Substitutions in a minibinder against a Yersiniaceae carrier domain-containing protein

The target was a carrier domain-containing protein from Yersiniaceae.

Target sequence: MALLSLDALTEIIRHYFISSDKSLPEAFNVDTDLFSSGLLDSLNTVEFVIYLEETLNKEIHIGDFSISAIKNINSVYDSYILEQAEG

Starting minibinder: SRRRRRLFYRILQWVLRYILSKTDDPEVRRLLREAYRNKDVEAFVSITKPYMKNVNVSDDVRAMVDISLETAIKVKKLLEEEEGEEGEEEEENN

The predicted pose of the binder on its target:
């Protein structure tokens, strides 16, 4: 089965934030810091991780969690998608 | 909303799954499952917080558990506000 592409992941995350009534920065891209941009905050961080778990069909364990894994879209891709591609 | 209610259950389930993976203490497991079944976020927090004091975990893991509990409380309050807004004495089984 083909793995999700970085472009596809970007559109998924873009849609998530738009659906959450967030305004995207003009230069929203894979390196955009999701916390300092205001897209992630203490209220929605957990929702985002749970959404990723569902969307990527991958169990994300609290015990192994690192905040750096969700810093930006590249980090999400590296942490939760590329690991599978090394298969 | 139905979406918000689902989020509330998923957060508690996520924390429950974590704690159950780390402890064999039957009392902690029993109480936490009971709190989850009753959707009692206060009981859930009262069981989880003392447990987390006794585990050696990274700052990120501790923060994620704390944020998860805080989010569950906030979402529960939002659900209660929604019910109050539409609450026209839904005393029967509507």
């Amino acid at each position: 089965m083909a793995l999700l592409s970085l472009d596809a992941l970007t559109e998924i995350i873009r849609h998530y934030f738009i659906s959450s009534d967030k305004s995207l920065p003009e230069a929203f891209n894979v390196d955009t810091d999701l916390f300092s941009s205001g897209l992630l905050d203490s209220l929605n961080t957990v929702e985002f991780v749970i959404y990723l778990e569902e969307t990527l069909n991958k169990e994300i364990h609290i015990g192994d969690f690192s905040i750096s894994a969700i810093k930006n879209i590249n980090s999400v891709y590296d942490s939760y998608i590329l690991e599978q591609a090394e298969g | 909303s139905r979406r918000r209610r689902r989020l509330f259950y998923r957060i508690l389930q996520w924390v429950l799954r974590y704690i159950l993976s780390k402890t064999d203490d039957p009392e902690v497991r029993r109480l936490l499952r009971e709190a989850y079944r009753n959707k009692d976020v206060e009981a859930f927090v009262s069981i989880t917080k003392p447990y987390m004091k006794n585990v050696n975990v990274s700052d990120d893991v501790r923060a994620m558990v704390d944020i998860s509990l805080e989010t569950a409380i906030k979402v529960k309050k939002l659900l209660e506000e929604e019910e109050g807004e539409e609450g026209e004495e839904e005393e029967e089984n509507n």

Every structure here, and every gain, loss or lack of change, was computed rather than measured.

Round 1 made A63L/E86G in the binder's fourth helix, where neither Ala63 nor Glu86 had a steady contact with the target. The pair was predicted to be beneficial, and the variant became the incumbent. Neither new residue engaged the target, although binder Ile67 picked up packing against target Thr45. The effect may have been indirect, perhaps through the way the helix sat.

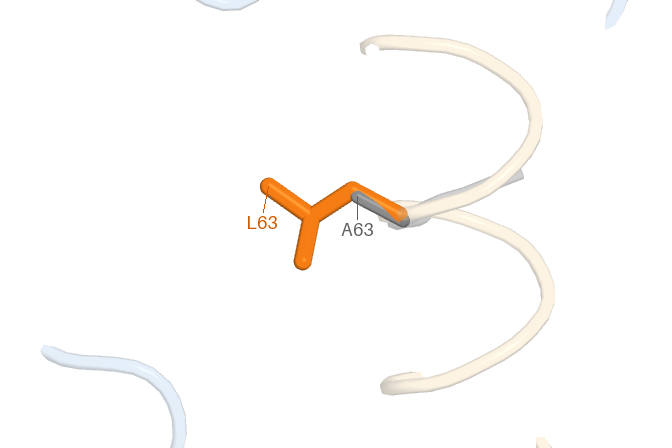
A63L, with no target residue near enough to draw; close-ups show old side chains in gray, new ones in orange and target residues in blue. Throughout, dashed lines are the polar contacts of just the one model drawn; the text counts only contacts that most of the models share.

Round 2 tried L7I/R10W/Y18D in the first helix. Leu7 had rested on target Glu47, Arg10 had packed on Ile50 and formed salt bridges with Glu53 and Glu54, and Tyr18 had covered Ile62 and Gly63. The set was predicted to be severely damaging and was dropped. No reliable binding pose emerged. Removing a positive charge beside two glutamates and putting a carboxylate over a nonpolar patch were both plausible causes.

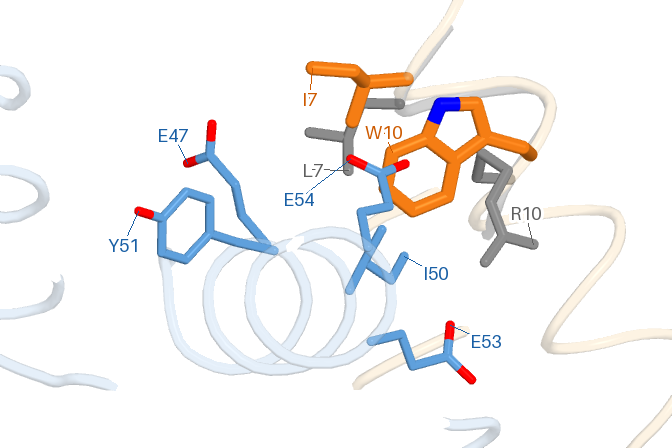
R10W and L7I overlaid on the earlier pose, with target Glu47, Ile50, Tyr51, Glu53 and Glu54.

Round 3 made D60S/T71S in the fourth helix. Asp60 had packed against target Ser66 and Ile67, hydrogen bonding to Ser66 and the Ile67 backbone, while Thr71 only grazed Ser42, Leu43 and Val46. The variant was a much poorer predicted binder and was discarded. Ser71 found a hydrogen bond to the target's Leu43 backbone, but Ser60 merely brushed Phe65. Binder Val61 and Met64 also came off target Ile62, and binder Ile67 off Thr45, suggesting that the aspartate had helped anchor the helix.

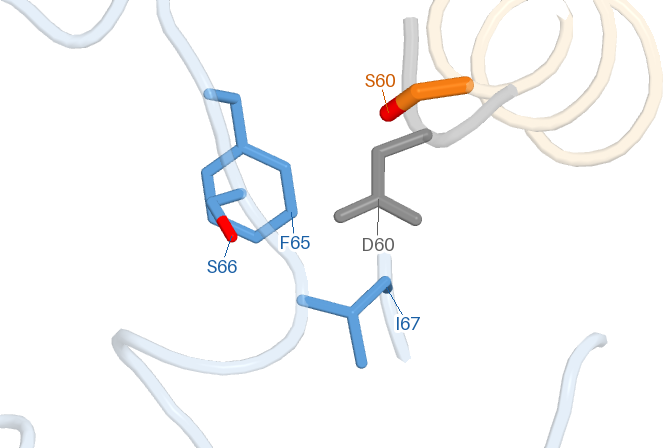
D60S beside target Phe65, Ser66 and Ile67.

Round 4 tested D60G/S68P, replacing the same hydrogen-bonding aspartate and a fourth-helix serine that lightly touched target Val46. This was predicted to destabilize the complex greatly, so the incumbent stayed. The variant could not be placed with confidence. Glycine has no side chain for those bonds, and both glycine and proline tend to disrupt helices.

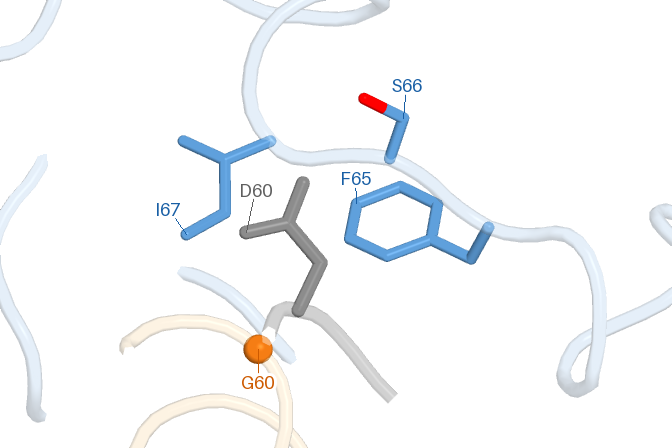
D60G beside target Phe65, Ser66 and Ile67.

Round 5 combined Y9M/N54G/I67L. Tyr9 in the first helix and Asn54 in the third had no lasting target contacts, whereas Ile67 in the fourth lay against target Thr45 and Val46. The combination was predicted to be advantageous, and all three were carried forward. Leu67 now lay against Ser42 and Thr45, while Met9 and Gly54 stayed off the target. Leucine may have fitted better or favored the helix, but its share of the gain was not isolated.

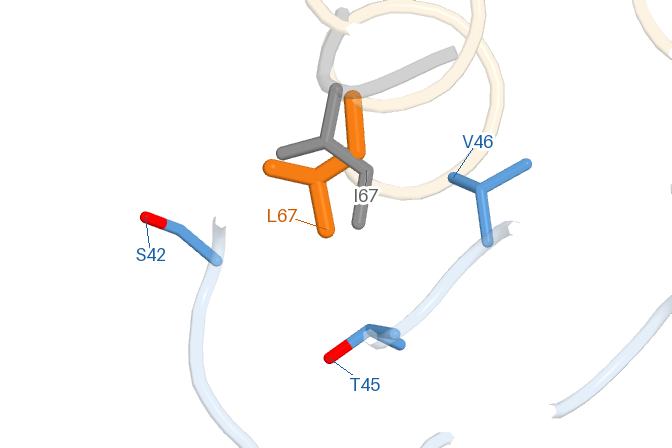
I67L with target Ser42, Thr45 and Val46.

Round 6 introduced R10L/D60E. Arg10 had been bridging to target Glu53 and Glu54 beside Ile50, and Asp60 had been holding Ser66 and Ile67. The pair was predicted to be deleterious and was not kept. Leu10 retained only the Ile50 packing, and Glu60 held Ser66 but lost Ile67. Binder Arg17 gained a salt bridge to Glu53, while Leu67 left Thr45. Glutamate's extra length probably misplaced the carboxylate, though the lost arginine could have mattered as much.

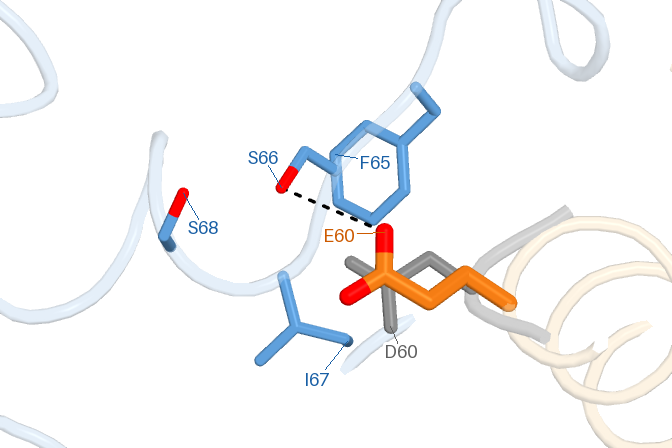
D60E with target Phe65, Ser66, Ile67 and Ser68.

Round 7 applied I11Y/V61A/M64Y to the nonpolar face of the first and fourth helices. Ile11 had contacted target Val46 and Ile50, Val61 had contacted Ile62 and Gly63, and Met64 had contacted Ile62 and Phe65. A far poorer predicted binder resulted, and it was set aside. With no dependable pose to inspect, one guess was that the tyrosines crowded the interface while alanine left a gap.

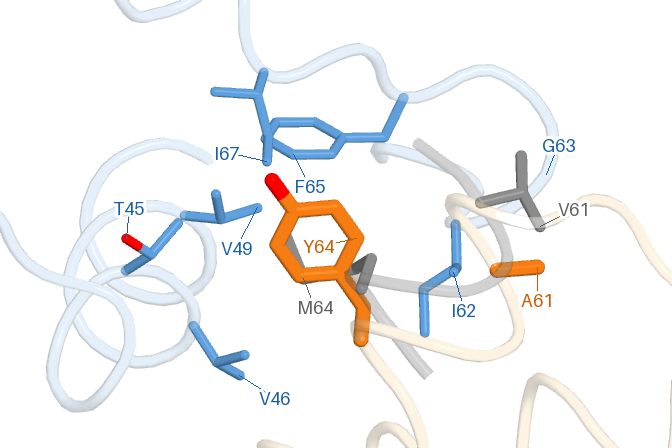
M64Y and V61A among target residues including Val46, Ile62, Gly63 and Phe65.

Round 8 made W14M/V61M/S68F. Trp14, in the first helix, had spread across target Val46, Val49, Ile50, Ile60 and Ile62 and hydrogen bonded to the Ile60 backbone. Val61 had sat on Ile62 and Gly63, and Ser68 had skimmed Val46. The substitutions were predicted to be highly deleterious and were rejected. Met61 kept valine's partners and Phe68 packed on Val46 and Ile62, but Met14 reached only Ile50, and binder Arg10 lost Glu54. The added packing apparently could not replace tryptophan's coverage and hydrogen bond.

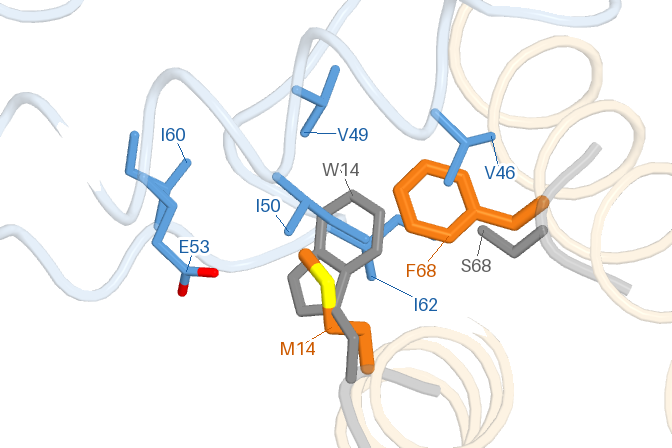
W14M and S68F with target Val46, Val49, Ile50, Glu53, Ile60 and Ile62.

Round 9 tried W14R/M64L, exchanging that same broadly packed tryptophan and the methionine on target Ile62 and Phe65. The pair was predicted to stabilize the complex, giving a new incumbent. Arg14 packed on Ile50, Glu53 and Ile62, preserved the Ile60 backbone hydrogen bond and added a salt bridge to Glu53. Leu64 kept methionine's partners. Binder Asp60 gained Phe65, while Arg10 lost its bridge to Glu54. Arginine, like tryptophan and unlike methionine, is a good hydrogen bond donor, and its charge probably suited this acidic edge.

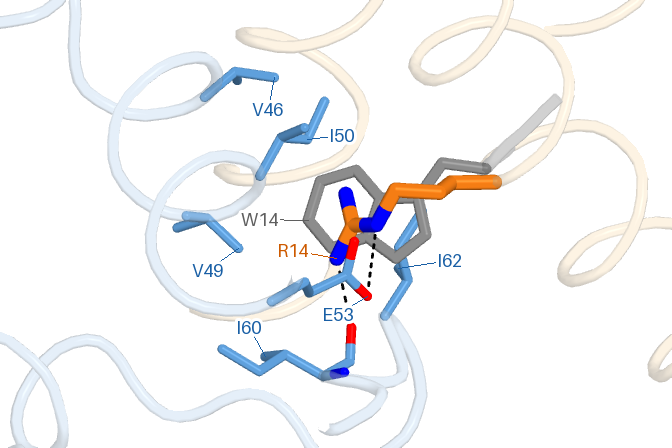
W14R with target Val46, Val49, Ile50, Glu53, Ile60 and Ile62.

Round 10 tested I11L/Y18F/S68E. In the incumbent, Ile11 packed on target Val46, Tyr18 covered Ile62 and Gly63, and Ser68 just reached Val46. The variant was a poorer predicted binder and went no further. Leu11 added Ile50, Phe18 kept tyrosine's contacts, and Glu68 lay against Val46 and Ile62, while binder Asp60 lost Phe65. The contacts gave no clear explanation, although a carboxylate against nonpolar side chains may have been costly.

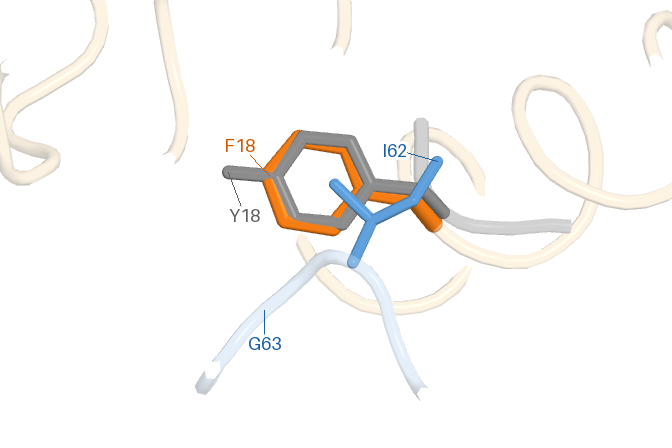
Y18F with target Ile62 and Gly63.

Round 11 made I11F/L67R, replacing the isoleucine on target Val46 and the leucine on Ser42 and Thr45. The prediction was strongly damaging, and neither was retained. Phe11 reached Val46, Val49, Ile50, Glu53 and Ile62, and Arg67 packed on Ser42 and Leu43, hydrogen bonding to the Ser42 backbone. Binder Arg3 and Phe8 gained contacts, but Leu7 lost Glu47 and Arg10 lost Ile50 and Glu53. The larger side chains seemed to have shifted the first helix out of its earlier fit.

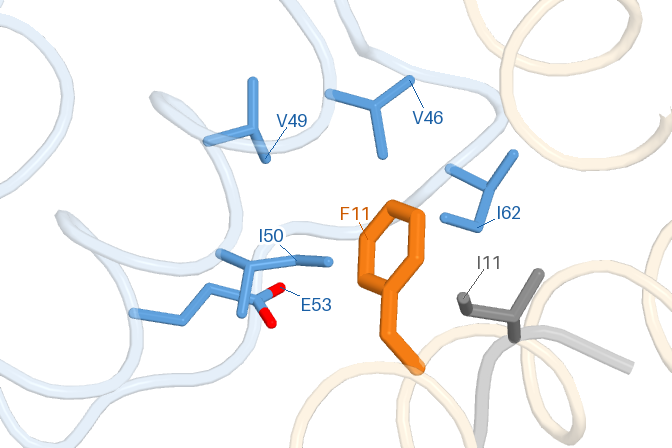
I11F, with the old binder overlaid on the new pose, among target Val46, Val49, Ile50, Glu53 and Ile62.

Round 12 introduced D60N/K74P in the fourth helix. Asp60 had packed along target Phe65, Ser66 and Ile67 with its hydrogen bonds intact, and Lys74 had only brushed Leu43. These were predicted to destabilize the complex badly and were discarded. Asn60 kept just the Ser66 packing, Pro74 made no steady contact, and binder Leu67 lost Thr45. The neutral amide was probably a weaker acceptor than the carboxylate, but proline may also have distorted the helix.

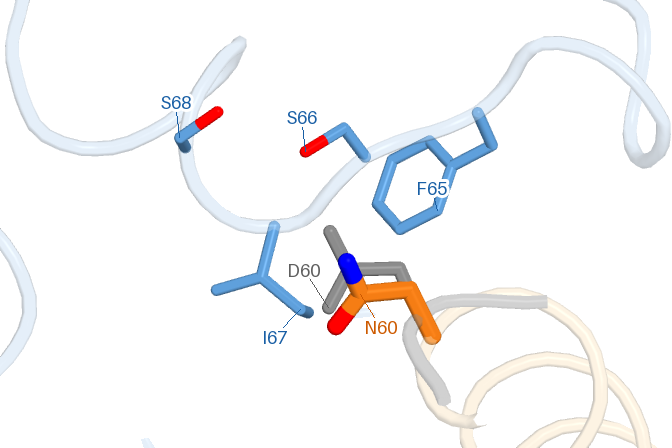
D60N with target Phe65, Ser66, Ile67 and Ser68.

Round 13 tried I11K/L64I, where Ile11 had met target Val46 and Leu64 had met Ile62 and Phe65. The incumbent remained, as the variant was a far poorer predicted binder. Its pose was too uncertain to interpret. Burying lysine's charge in a nonpolar patch was a likely problem, and beta-branched isoleucine may have fitted position 64 less well.

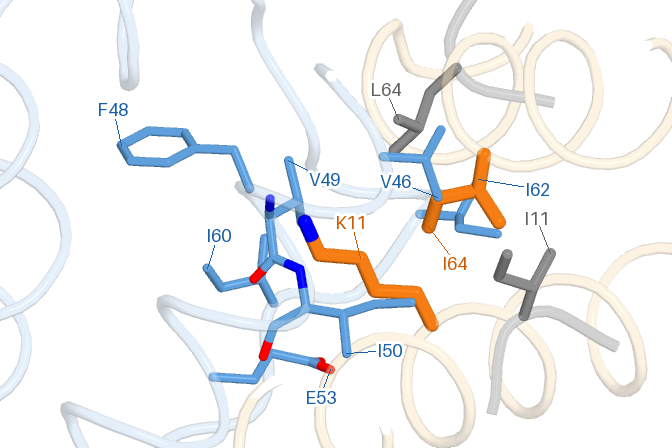
I11K and L64I overlaid on the earlier pose, with target residues including Val46, Val49, Ile50 and Ile62.

Round 14 made R10Q/L67A. Arg10 had packed on target Ile50 and paired with Glu53, and Leu67 had rested on Ser42 and Thr45. The pair was predicted to be damaging and was dropped. Gln10 kept Ile50 and hydrogen bonded to Glu54, Ala67 only grazed Ser42 and Val46, and binder Thr71 bonded to the target's Leu43 backbone. The new hydrogen bonds presumably did not repay the lost salt bridge and leucine packing.

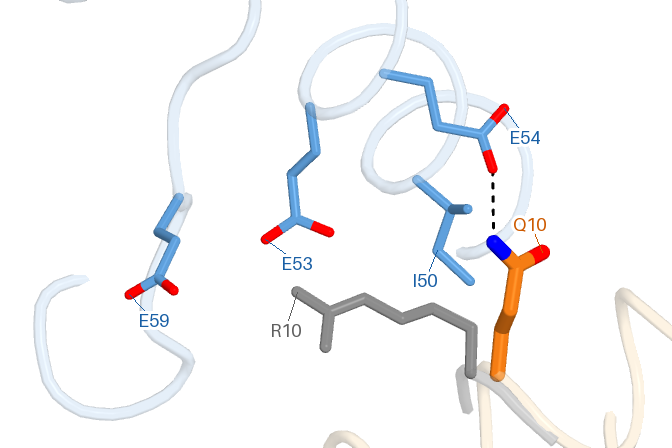
R10Q with target Ile50, Glu53, Glu54 and Glu59.

Round 15 tested M9E/L64M. Met9 had no steady target contact, and Leu64 lay on target Ile62 and Phe65. This was predicted to be neutral, leaving the incumbent in place. Glu9 also stayed off the target and Met64 kept the same partners, though binder Arg14 lost its packing on Glu53. Position 64 seemed to accept either residue, hinting that Arg14 supplied much of the gain in round 9.

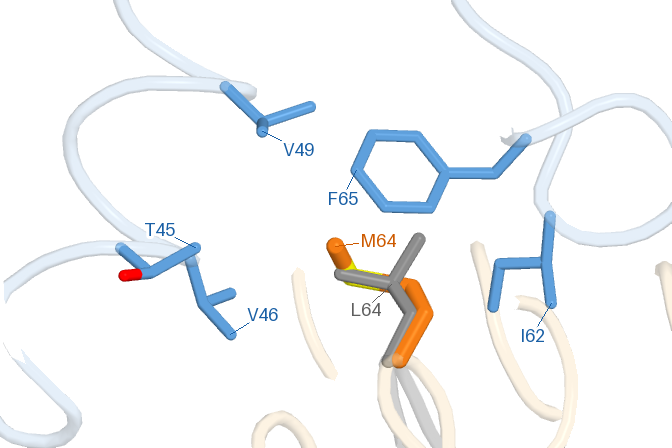
L64M with target Thr45, Val46, Val49, Ile62 and Phe65.

Round 16 made L7M/V61L. Leu7 had packed on target Glu47 and Ile50, and Val61 on Ile62 and Gly63. The substitutions were predicted to be severely deleterious and were rejected. Met7 lost Ile50 and Leu61 lost Gly63, while binder Arg14 no longer packed on Glu53, nor Asp60 on Phe65. The longer leucine may have held the helix away from the target's loop, though the methionine could have contributed.

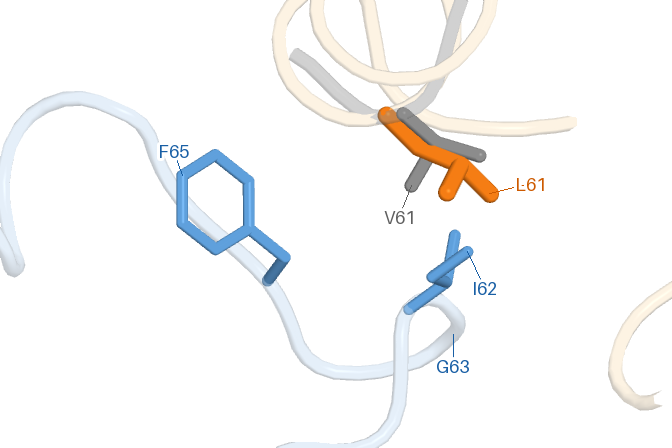
V61L with target Ile62, Gly63 and Phe65.

The best design overall came from round 9 and carried Y9M/W14R/N54G/A63L/M64L/I67L/E86G. It was a far better predicted binder than the start, with a confidently modelled interface.

Final sequence: SRRRRRLFMRILQRVLRYILSKTDDPEVRRLLREAYRNKDVEAFVSITKPYMKGVNVSDDVRLLVDLSLETAIKVKKLLEEEEGEGGEEEEENN

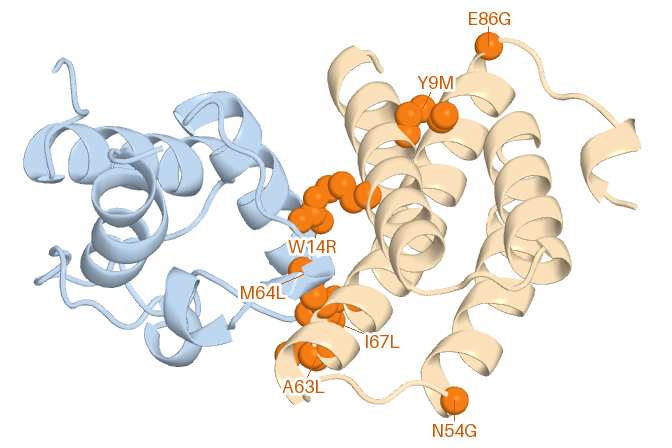
The final complex, with the target in pale blue, the binder in pale orange and the substituted side chains as orange spheres.

For this target, the predictions favored a snug nonpolar center with charged residues around it. Binder Leu7 and Ile11 covered target Glu47, Ile50 and Val46, while Tyr18 and a compact Val61 covered Ile62 and Gly63. Leucine or methionine at 64 suited Ile62 and Phe65, and leucine at 67 suited Ser42 and Thr45. Arginines at binder positions 10, 14 and 17 met target Glu53 and Glu59, with position 14 best able to both pack and donate a hydrogen bond to the Ile60 backbone. Position 60 favored aspartate for bonding to target Ser66 and the Ile67 backbone, as every variant replacing it fared worse.

The predictions argued against aromatic or charged residues at 11, resizing Val61, removing the charge at 10, bulkier residues at 68 and proline in the fourth helix. Each was tested alongside other substitutions, so these cautions apply most firmly to the combinations tried.